# Designing a minibinder against a Sutterella Trm112 family protein

The binder covers a largely hydrophobic surface made of loops on a Trm112 family protein from Sutterella. All structures and outcomes here are computational predictions, not measurements.

Target sequence: MTQRIPDFLVCPVCKGKLIAGKSEAAASPEELLCPACALAFPIQDGIPMMLAQDARKLSDEEAAKVKLEAERLSGKAPRPGQF

Starting binder, 78 residues: SNNSPAEIEAIRKIMILIKMYARYAKKKKKPLKVIISFDAKEKLFDIKFNIGDLTIDVVIPSDAELGDFKMEIDIPIN

The predicted pose of the binder on its target:
């Protein structure tokens, strides 16, 4: 049974949106990624460990990929009234 | 009075988080303390989950029309 991570969580540092991080082999997300801060928050036992001091810094390569994924998910232009 | 839709949605999200972190605290055999505050100017709930030595800080933006407040809930291990 897949663990459910709440979809309303935001970065504890910048309050920005998070992206689920999952390897191809994983059945469920392993991390929550903040593109703006270039941080990864681990998911342990299905629990997001939203600890700013323990967040993993993304490598430059990872940060670039996460920012591209964030742009893809949000589209190129914001919709009117979207915040 | 009755809660607005924004207040109801915020309560639902907070209850989801409490249940999730309470399950984790129970698995780790640690007590859970939940500290809920609302910043009326920033329109943010700040929920701190103290589980043993860990403090998890979750922010929930909300349009709820509430004044500033802070409350604590202690959830024992059983």
């Amino acid at each position: 049974m897949t663990q459910r991570i709440p979809d309303f969580l935001v970065c504890p540092v910048c309050k920005g949106k998070l992206i689920a991080g999952k390897s191809e082999a994983a059945a469920s997300p392993e991390e929550l990624l903040c593109p703006a801060c270039a941080l990864a928050f681990p998911i342990q036992d299905g629990i997001p460990m939203m600890l700013a001091q323990d967040a993993r810094k993304l490598s430059d390569e990872e940060a670039a990929k996460v920012k591209l994924e964030a742009e893809r998910l949000s589209g190129k232009a914001p919709r009117p009234g979207q915040f | 009075s009755n809660n607005s839709p924004a207040e109801i949605e915020a309560i639902r999200k907070i209850m989801i988080l409490i249940k999730m972190y309470a399950r984790y605290a129970k698995k780790k055999k640690k007590p859970l303390k939940v500290i809920i505050s609302f910043d009326a100017k920033e329109k943010l709930f700040d929920i701190k989950f103290n589980i043993g030595d860990l403090t998890i800080d979750v922010v929930i933006p909300s349009d709820a029309e509430l004044g500033d407040f802070k409350m604590e809930i202690d959830i024992p291990i059983n």

The binder's first helix lies against target Pro6, Phe8 and Ile47, with lysines reaching target Asp45. Its third strand runs along target Met49, Met50 and Leu51, then passes Val10 and Lys15. Each round mutates the best design so far, which I call the template. Residues are the binder's unless assigned to the target.

## The helix and its neighbouring strand

Round 1 combines Y21F and I56G. Tyr21 packs against target Ile47 and hydrogen-bonds to the backbone of target Pro48, while Ile56 rests on target Met49, Met50 and Leu51. Relative to the template, the pair lowers predicted affinity, and no reliable pose emerges. Phenylalanine lacks the hydroxyl for that bond, and glycine removes a hydrophobic side chain while loosening the strand. Either could be responsible.

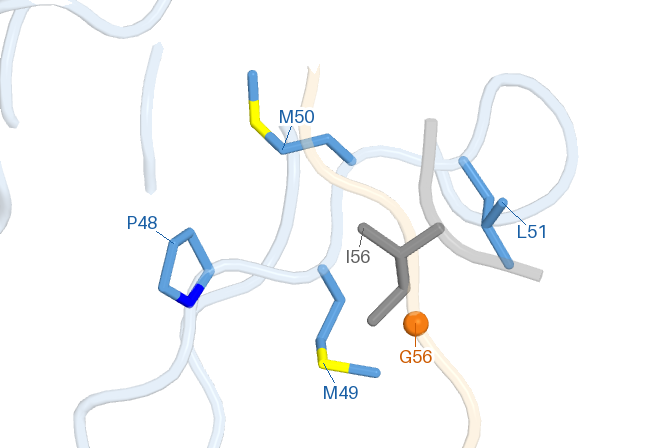
I56G near target Pro48, Met49, Met50 and Leu51, with the old side chain gray, the new one orange and target residues blue, as in all close-ups. Throughout, dashed lines are the polar contacts of just the one model drawn; the text follows the consensus of the predictions, so the two can differ.

Round 2 tries K28F, L54I and I60P. Lys28 forms a salt bridge with target Asp45, Leu54 grazes target Met49 and Leu51, and Ile60 brushes target Phe8. Modelled in complex, this variant appears to bind more weakly, and its placement is uncertain. Losing the charge pair may matter, as may putting proline, which has no backbone NH, into a strand.

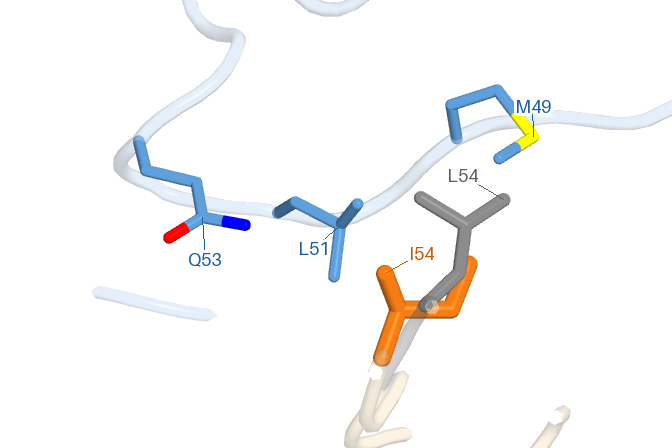
L54I beside target Met49, Leu51 and Gln53.

Round 3 makes K13L, I16V and Y21Q in the helix. Lys13 and Ile16 both lean on target Phe8, and Tyr21 contacts target Ile47 and Pro48. The computed verdict is strongly detrimental, with no dependable pose. Valine is smaller than isoleucine and less suited to a helix, and glutamine cannot reproduce a ring's packing, so several supports may be weakened at once.

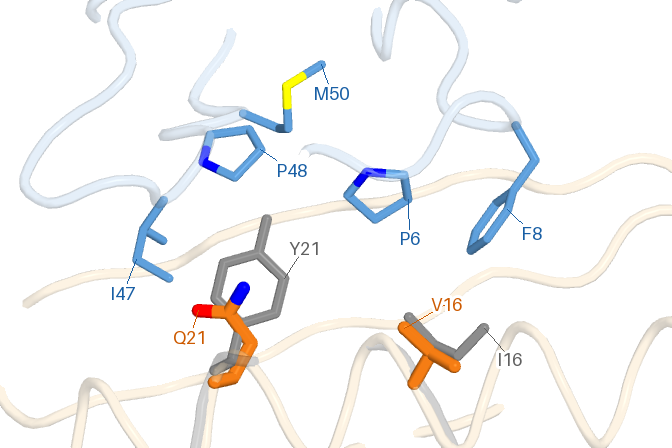
Y21Q and I16V, overlaid on the template's pose, with target Pro6, Phe8, Ile47, Pro48 and Met50.

Round 4 pairs K13R with L17D, where both original side chains pack against target Phe8. The pair is predicted to weaken binding greatly, and the binder finds no convincing position. I suspect the aspartate more, since arginine retains lysine's charge and long stem, whereas a carboxylate against an aromatic face gives up water for little return.

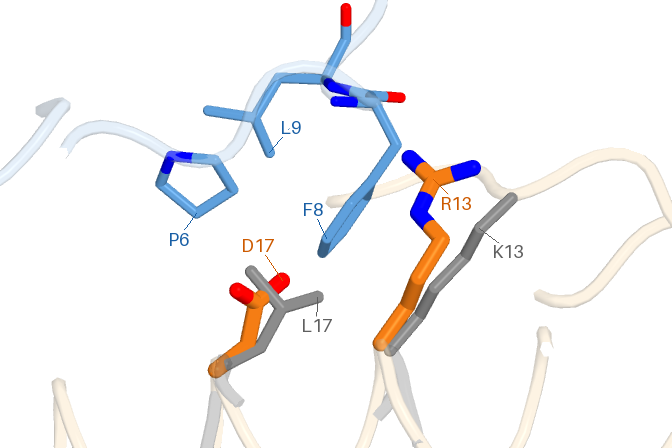
L17D and K13R, overlaid on the template's pose, near target Pro6, Phe8 and Leu9.

## Around target Ile47, Met49 and Met50

Round 5 introduces Y24L and T55I. Tyr24 sits on target Ile47 and Met49, and Thr55 only skims target Leu51. By prediction, this variant may well bind more tightly, and it becomes the template.

Leu24 keeps both of the tyrosine's partners, Ile55 lightly touches target Met50 and Leu51, and Ile56 loses its packing on target Met49. The contacts do little to explain the gain. Leucine does favor helices and isoleucine strands, so the pair may steady the binding conformation.

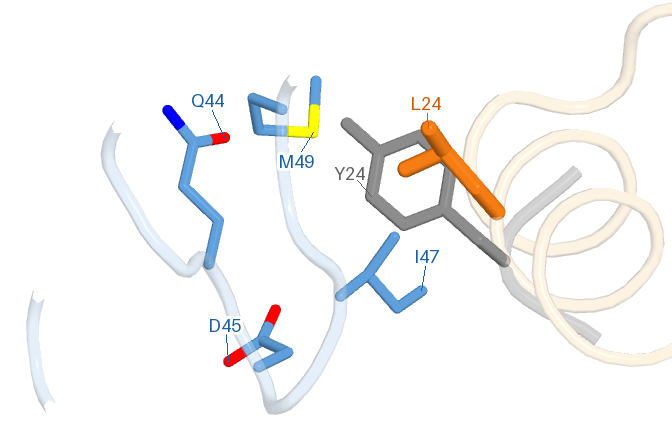
Y24L among target Gln44, Asp45, Ile47 and Met49.

Round 6 makes I56L and D57T. Ile56 now packs on target Met50 and Leu51, and Asp57 shares a backbone hydrogen bond with target Met50. With the template as baseline, the pair raises predicted affinity, so both mutations carry forward.

Leu56 reaches target Met49 as well as Met50 and Leu51. Thr57 preserves the backbone bond and adds packing against target Pro12. Leucine's shape may fit this patch better, while threonine suits a strand and offers the proline ring a methyl group. The credit cannot be divided.

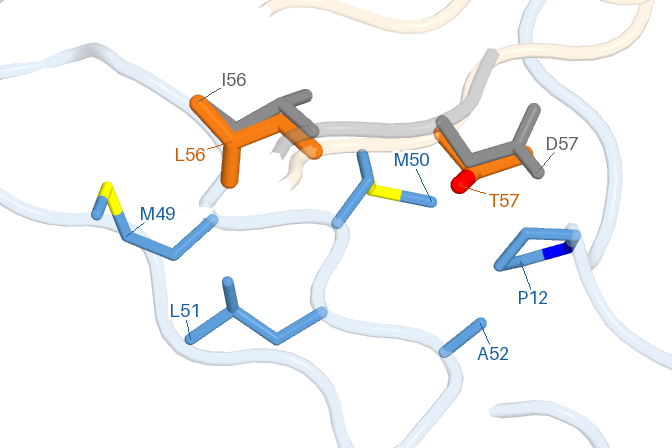
I56L and D57T with target Pro12, Met49, Met50, Leu51 and Ala52.

Round 7 tests Y21R and L54I. Tyr21 lies on target Ile47 and bonds to the target's Pro48 backbone, while Leu54 has only glancing contact with target Met49 and Leu51. The modelled variant looks like a much weaker binder and has no trustworthy pose. Arginine can donate hydrogen bonds, but it probably replaces the ring poorly in these nonpolar surroundings. L54I could also contribute.

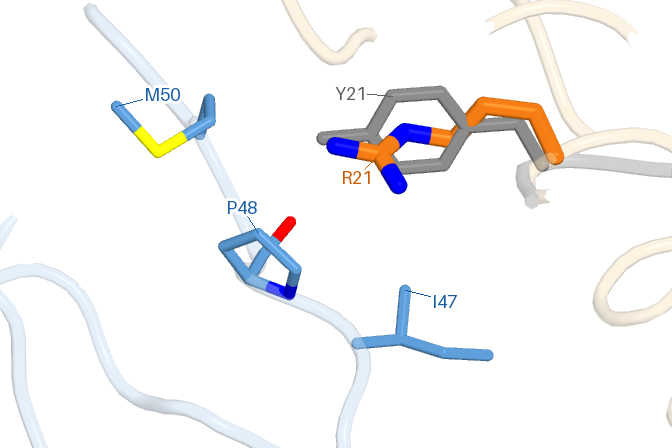
Y21R, overlaid on the template's pose, beside target Ile47, Pro48 and Met50.

Round 8 changes the strand with I55M, T57L and V58W. Ile55 brushes target Met50 and Leu51, Thr57 contacts target Pro12 and the Met50 backbone, and Val58 packs on target Leu9 and Met50. The predicted effect is severely detrimental, leaving the pose unresolved. Tryptophan may be too bulky here, and all three mutations remove beta-branched residues, which favor an extended backbone.

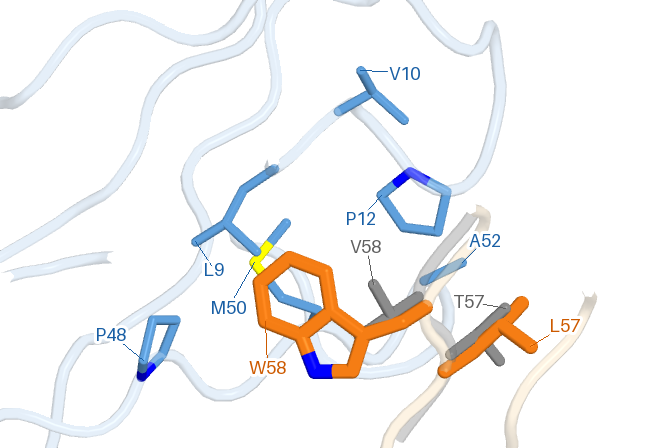
V58W and T57L with target Leu9, Val10, Pro12, Pro48, Met50 and Ala52.

Round 9 combines T57I with E65D. Thr57 packs on target Pro12 and bonds to the target's Met50 backbone, whereas Glu65 is in a loop with no persistent target contact. The calculation predicts sharply weaker binding. Ile57 only grazes those two target residues and the backbone bond is gone, while Asp65 makes no steady contact either. The larger, wholly nonpolar side chain may shift the strand.

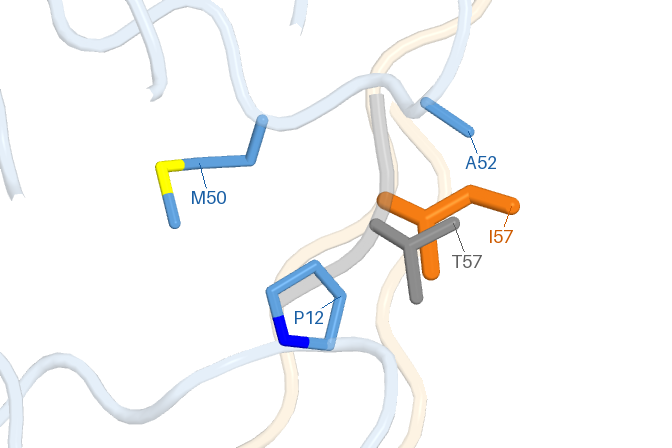
T57I near target Pro12, Met50 and Ala52.

## Target Lys15 and the binder's periphery

Round 10 makes I8K, L44F and D46E. Leu44, on the second strand, packs against target Lys15, while Ile8 and Asp46 have no lasting contact with the target. Going by the model, this variant may well bind more tightly, and it takes over as the template.

Phe44 still packs on target Lys15, and Lys8 and Glu46 remain out of steady contact. Elsewhere, Leu54 gains packing on target Met49, and Val59 on target Pro12. An aromatic ring can suit both lysine's stem and its charge, but the other two mutations could be helping through the binder's fold.

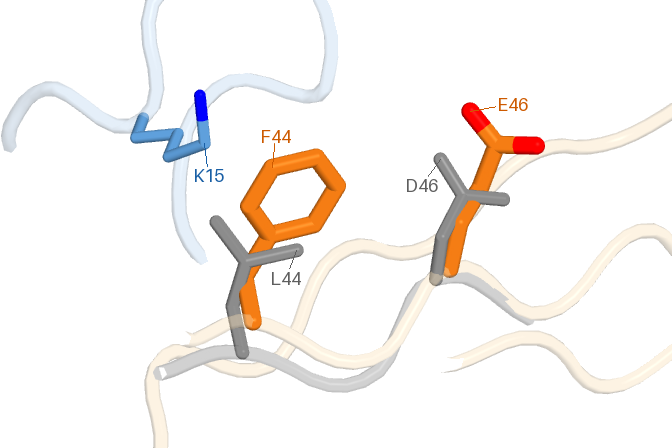
L44F and D46E, with target Lys15.

Round 11 tries N3L and E65D, both at loop positions without steady target contact. Against the template, predicted affinity stays around baseline, so neither is adopted. The new side chains do not engage the target either. Since E65D appears harmless here, T57I is the likelier cause of the loss in round 9.

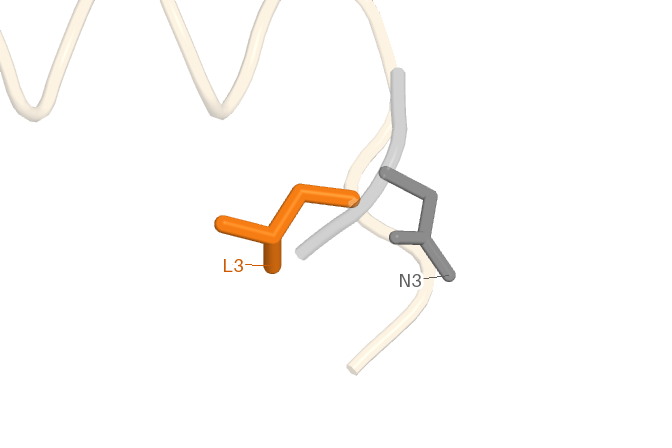
N3L, with no target residue near enough to be drawn.

## Target Phe8 and the length of the third strand

Round 12 brings K13R, L54K and I55T. Lys13 rests on target Phe8, Leu54 packs on target Met49, and Ile55 skims target Met50 and Leu51. In the modelled complex, the variant seems a far weaker binder.

Arg13 keeps its contact with target Phe8, and Thr55 only brushes target Leu51. Lys54 trades target Met49 for Leu51 and a salt bridge to target Asp54. Along the strand, Leu56 loses target Leu51, Val58 loses target Leu9, and Val59 loses target Pro12. The new charge pair apparently cannot make up for so much lost packing.

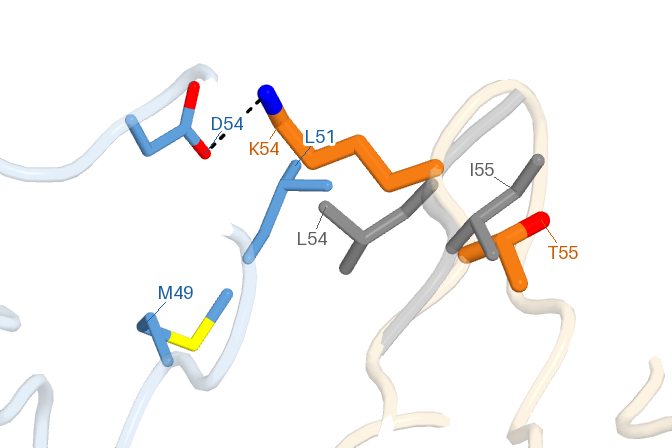
L54K and I55T beside target Met49, Leu51 and Asp54.

Round 13 applies K13W, Y21V and V59I. Lys13 touches target Phe8, Tyr21 engages target Ile47 and Pro48, and Val59 packs on target Val10, Pro12 and Lys15. The computed result is heavily detrimental, without a credible pose. Valine has neither the reach nor the hydroxyl of Tyr21, though enlarging the other two side chains could also cause crowding.

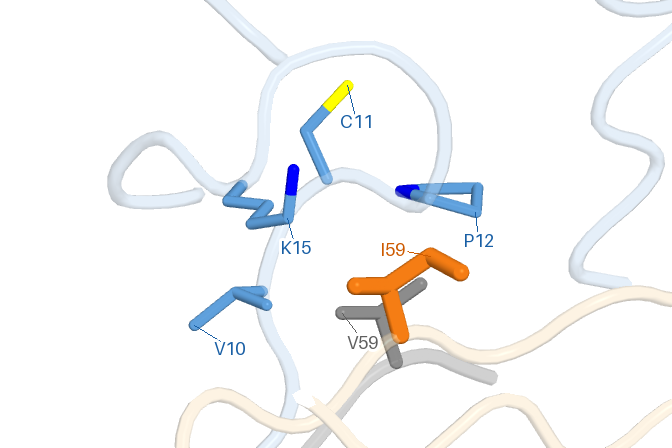
V59I, overlaid on the template's pose, with target Val10, Cys11, Pro12 and Lys15.

Round 14 pairs L17R with K27R. Leu17 packs against target Phe8, and Lys27 forms a salt bridge with target Asp45. Binding is predicted to weaken substantially, and the complex cannot be placed with confidence. Arginine could in principle keep the salt bridge, so suspicion falls on position 17. Together with round 4, this suggests that neither charge suits that spot.

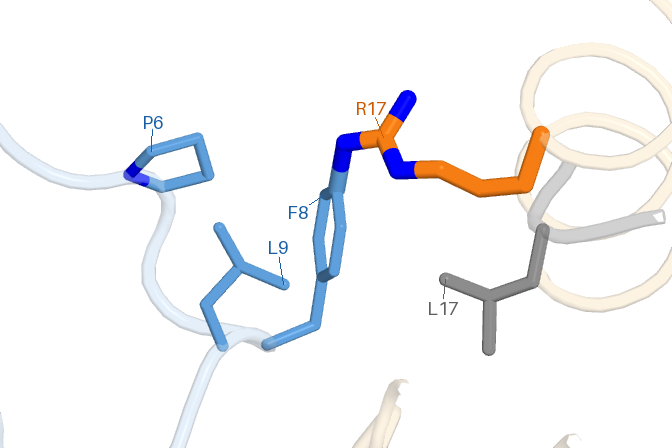
L17R near target Pro6, Phe8 and Leu9.

Round 15 combines T57I and V58P. Thr57 contacts target Pro12 and the Met50 backbone, and Val58 covers target Leu9 and Met50. On the prediction, this variant may well bind less tightly than the template.

Ile57 keeps the backbone bond this time, but packs on target Leu51 instead of Pro12. Pro58 retains only target Met50, and Leu56 loses target Met50 and Leu51. Meanwhile Leu17 gains target Leu9, Ile60 gains target Phe8, and Val59 forms a backbone bond with target Val10. The strand seems to reseat at a net cost, and both Ile57 variants give up firm packing on target Pro12.

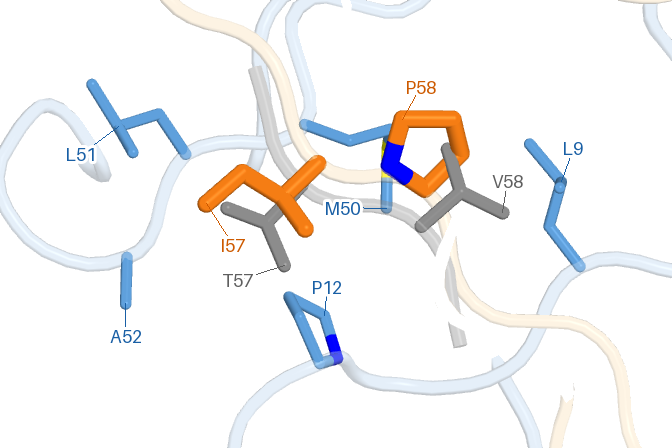
T57I and V58P with target Leu9, Pro12, Met50, Leu51 and Ala52.

Round 16 tests D53G and V58L. Asp53 is a loop residue with no stable target contact, and Val58 packs on target Leu9 and Met50. The pair leaves predicted affinity near baseline, and the template stays.

Leu58 keeps the same partners, and Gly53 has none. Leu17 picks up target Pro6 and Leu9, and Val59 bonds to the target's Val10 backbone, but Met20 loses target Pro48 and Leu54 loses target Met49. These shifts may roughly cancel.

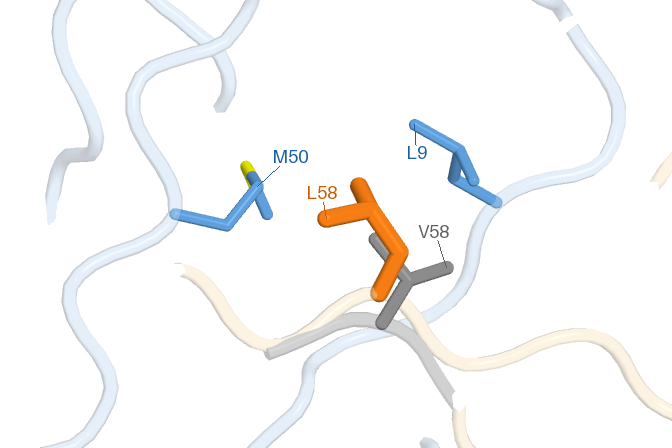
V58L beside target Leu9 and Met50.

Round 17 makes L56W and P61Y. Leu56 spans target Met49, Met50 and Leu51, while Pro61 only grazes target Val10. Modelled with the target, the variant appears to bind much more weakly.

Tyr61 packs on target Val10 and Lys15 and hydrogen-bonds to the latter's backbone, and Ile60 gains target Phe8. However, Trp56 retains only target Met49, while Leu54 loses target Met49, Thr57 loses target Pro12, and Val58 loses target Leu9. The bulky indole may pry away the middle of the strand, outweighing the gains at its end.

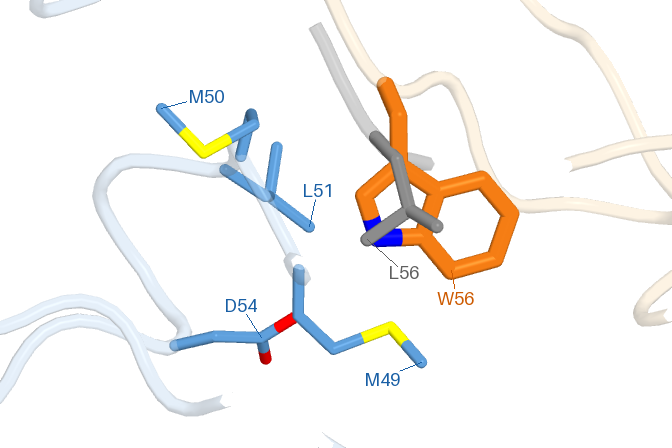
L56W with target Met49, Met50, Leu51 and Asp54.

Round 18 combines K13F and F44G. Lys13 packs on target Phe8, and Phe44 on target Lys15. The predicted verdict is strongly detrimental, and no reliable pose is found. Glycine removes the packing against target Lys15 and may destabilize the second strand, although a rigid ring at position 13 could also fit badly.

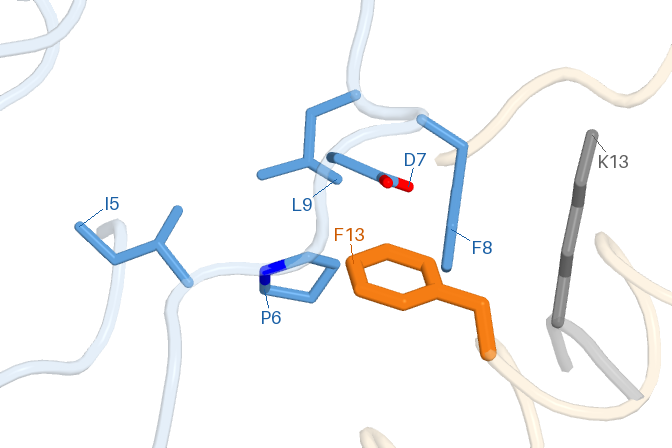
K13F, overlaid on the template's pose, near target Ile5, Pro6, Asp7, Phe8 and Leu9.

## The whole interface

The best design overall is the round 10 template, carrying I8K, Y24L, L44F, D46E, T55I, I56L and D57T. It is predicted to bind far better than the starting design, with a confidently modelled interface.

Final sequence: SNNSPAEKEAIRKIMILIKMYARLAKKKKKPLKVIISFDAKEKFFEIKFNIGDLILTVVIPSDAELGDFKMEIDIPIN

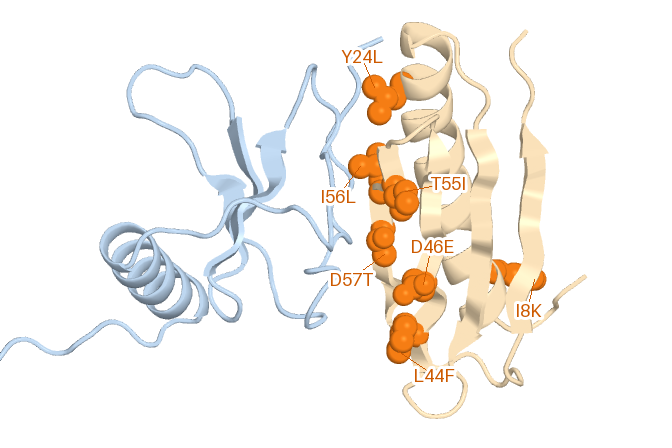
The final complex, with the target pale blue, the binder pale orange and side chains that differ from the start as orange spheres.

On the helix, the predictions favor nonpolar packing against target Phe8, supplied by Ile16, Leu17 and the stem of Lys13. Met20 covers target Pro6, Ile47 and Pro48, Leu24 covers target Ile47 and Met49, and Lys27 supplies a positive charge for target Asp45. Tyr21 combines a ring for target Ile47 with a hydrogen bond to the target's Pro48 backbone. Every variant replacing it fares worse, though always alongside other mutations.

On the strands, they favor medium-sized hydrophobic side chains: Leu54 and Leu56 along the target's Met49 to Leu51 stretch, valine or leucine at 58 against target Leu9 and Met50, and Val59 against target Val10, Pro12 and Lys15. Position 57 does best as a compact threonine that touches target Pro12 while its backbone pairs with target Met50. Phe44 belongs to the favored combination beside target Lys15.

Since the mutations come in groups, the warnings are inferences. The predictions argue against charge at 17, isoleucine at 57, tryptophan at 56 or 58, glycine or proline at the strand positions tried, and trading the third strand's continuous packing for a polar contact at either end.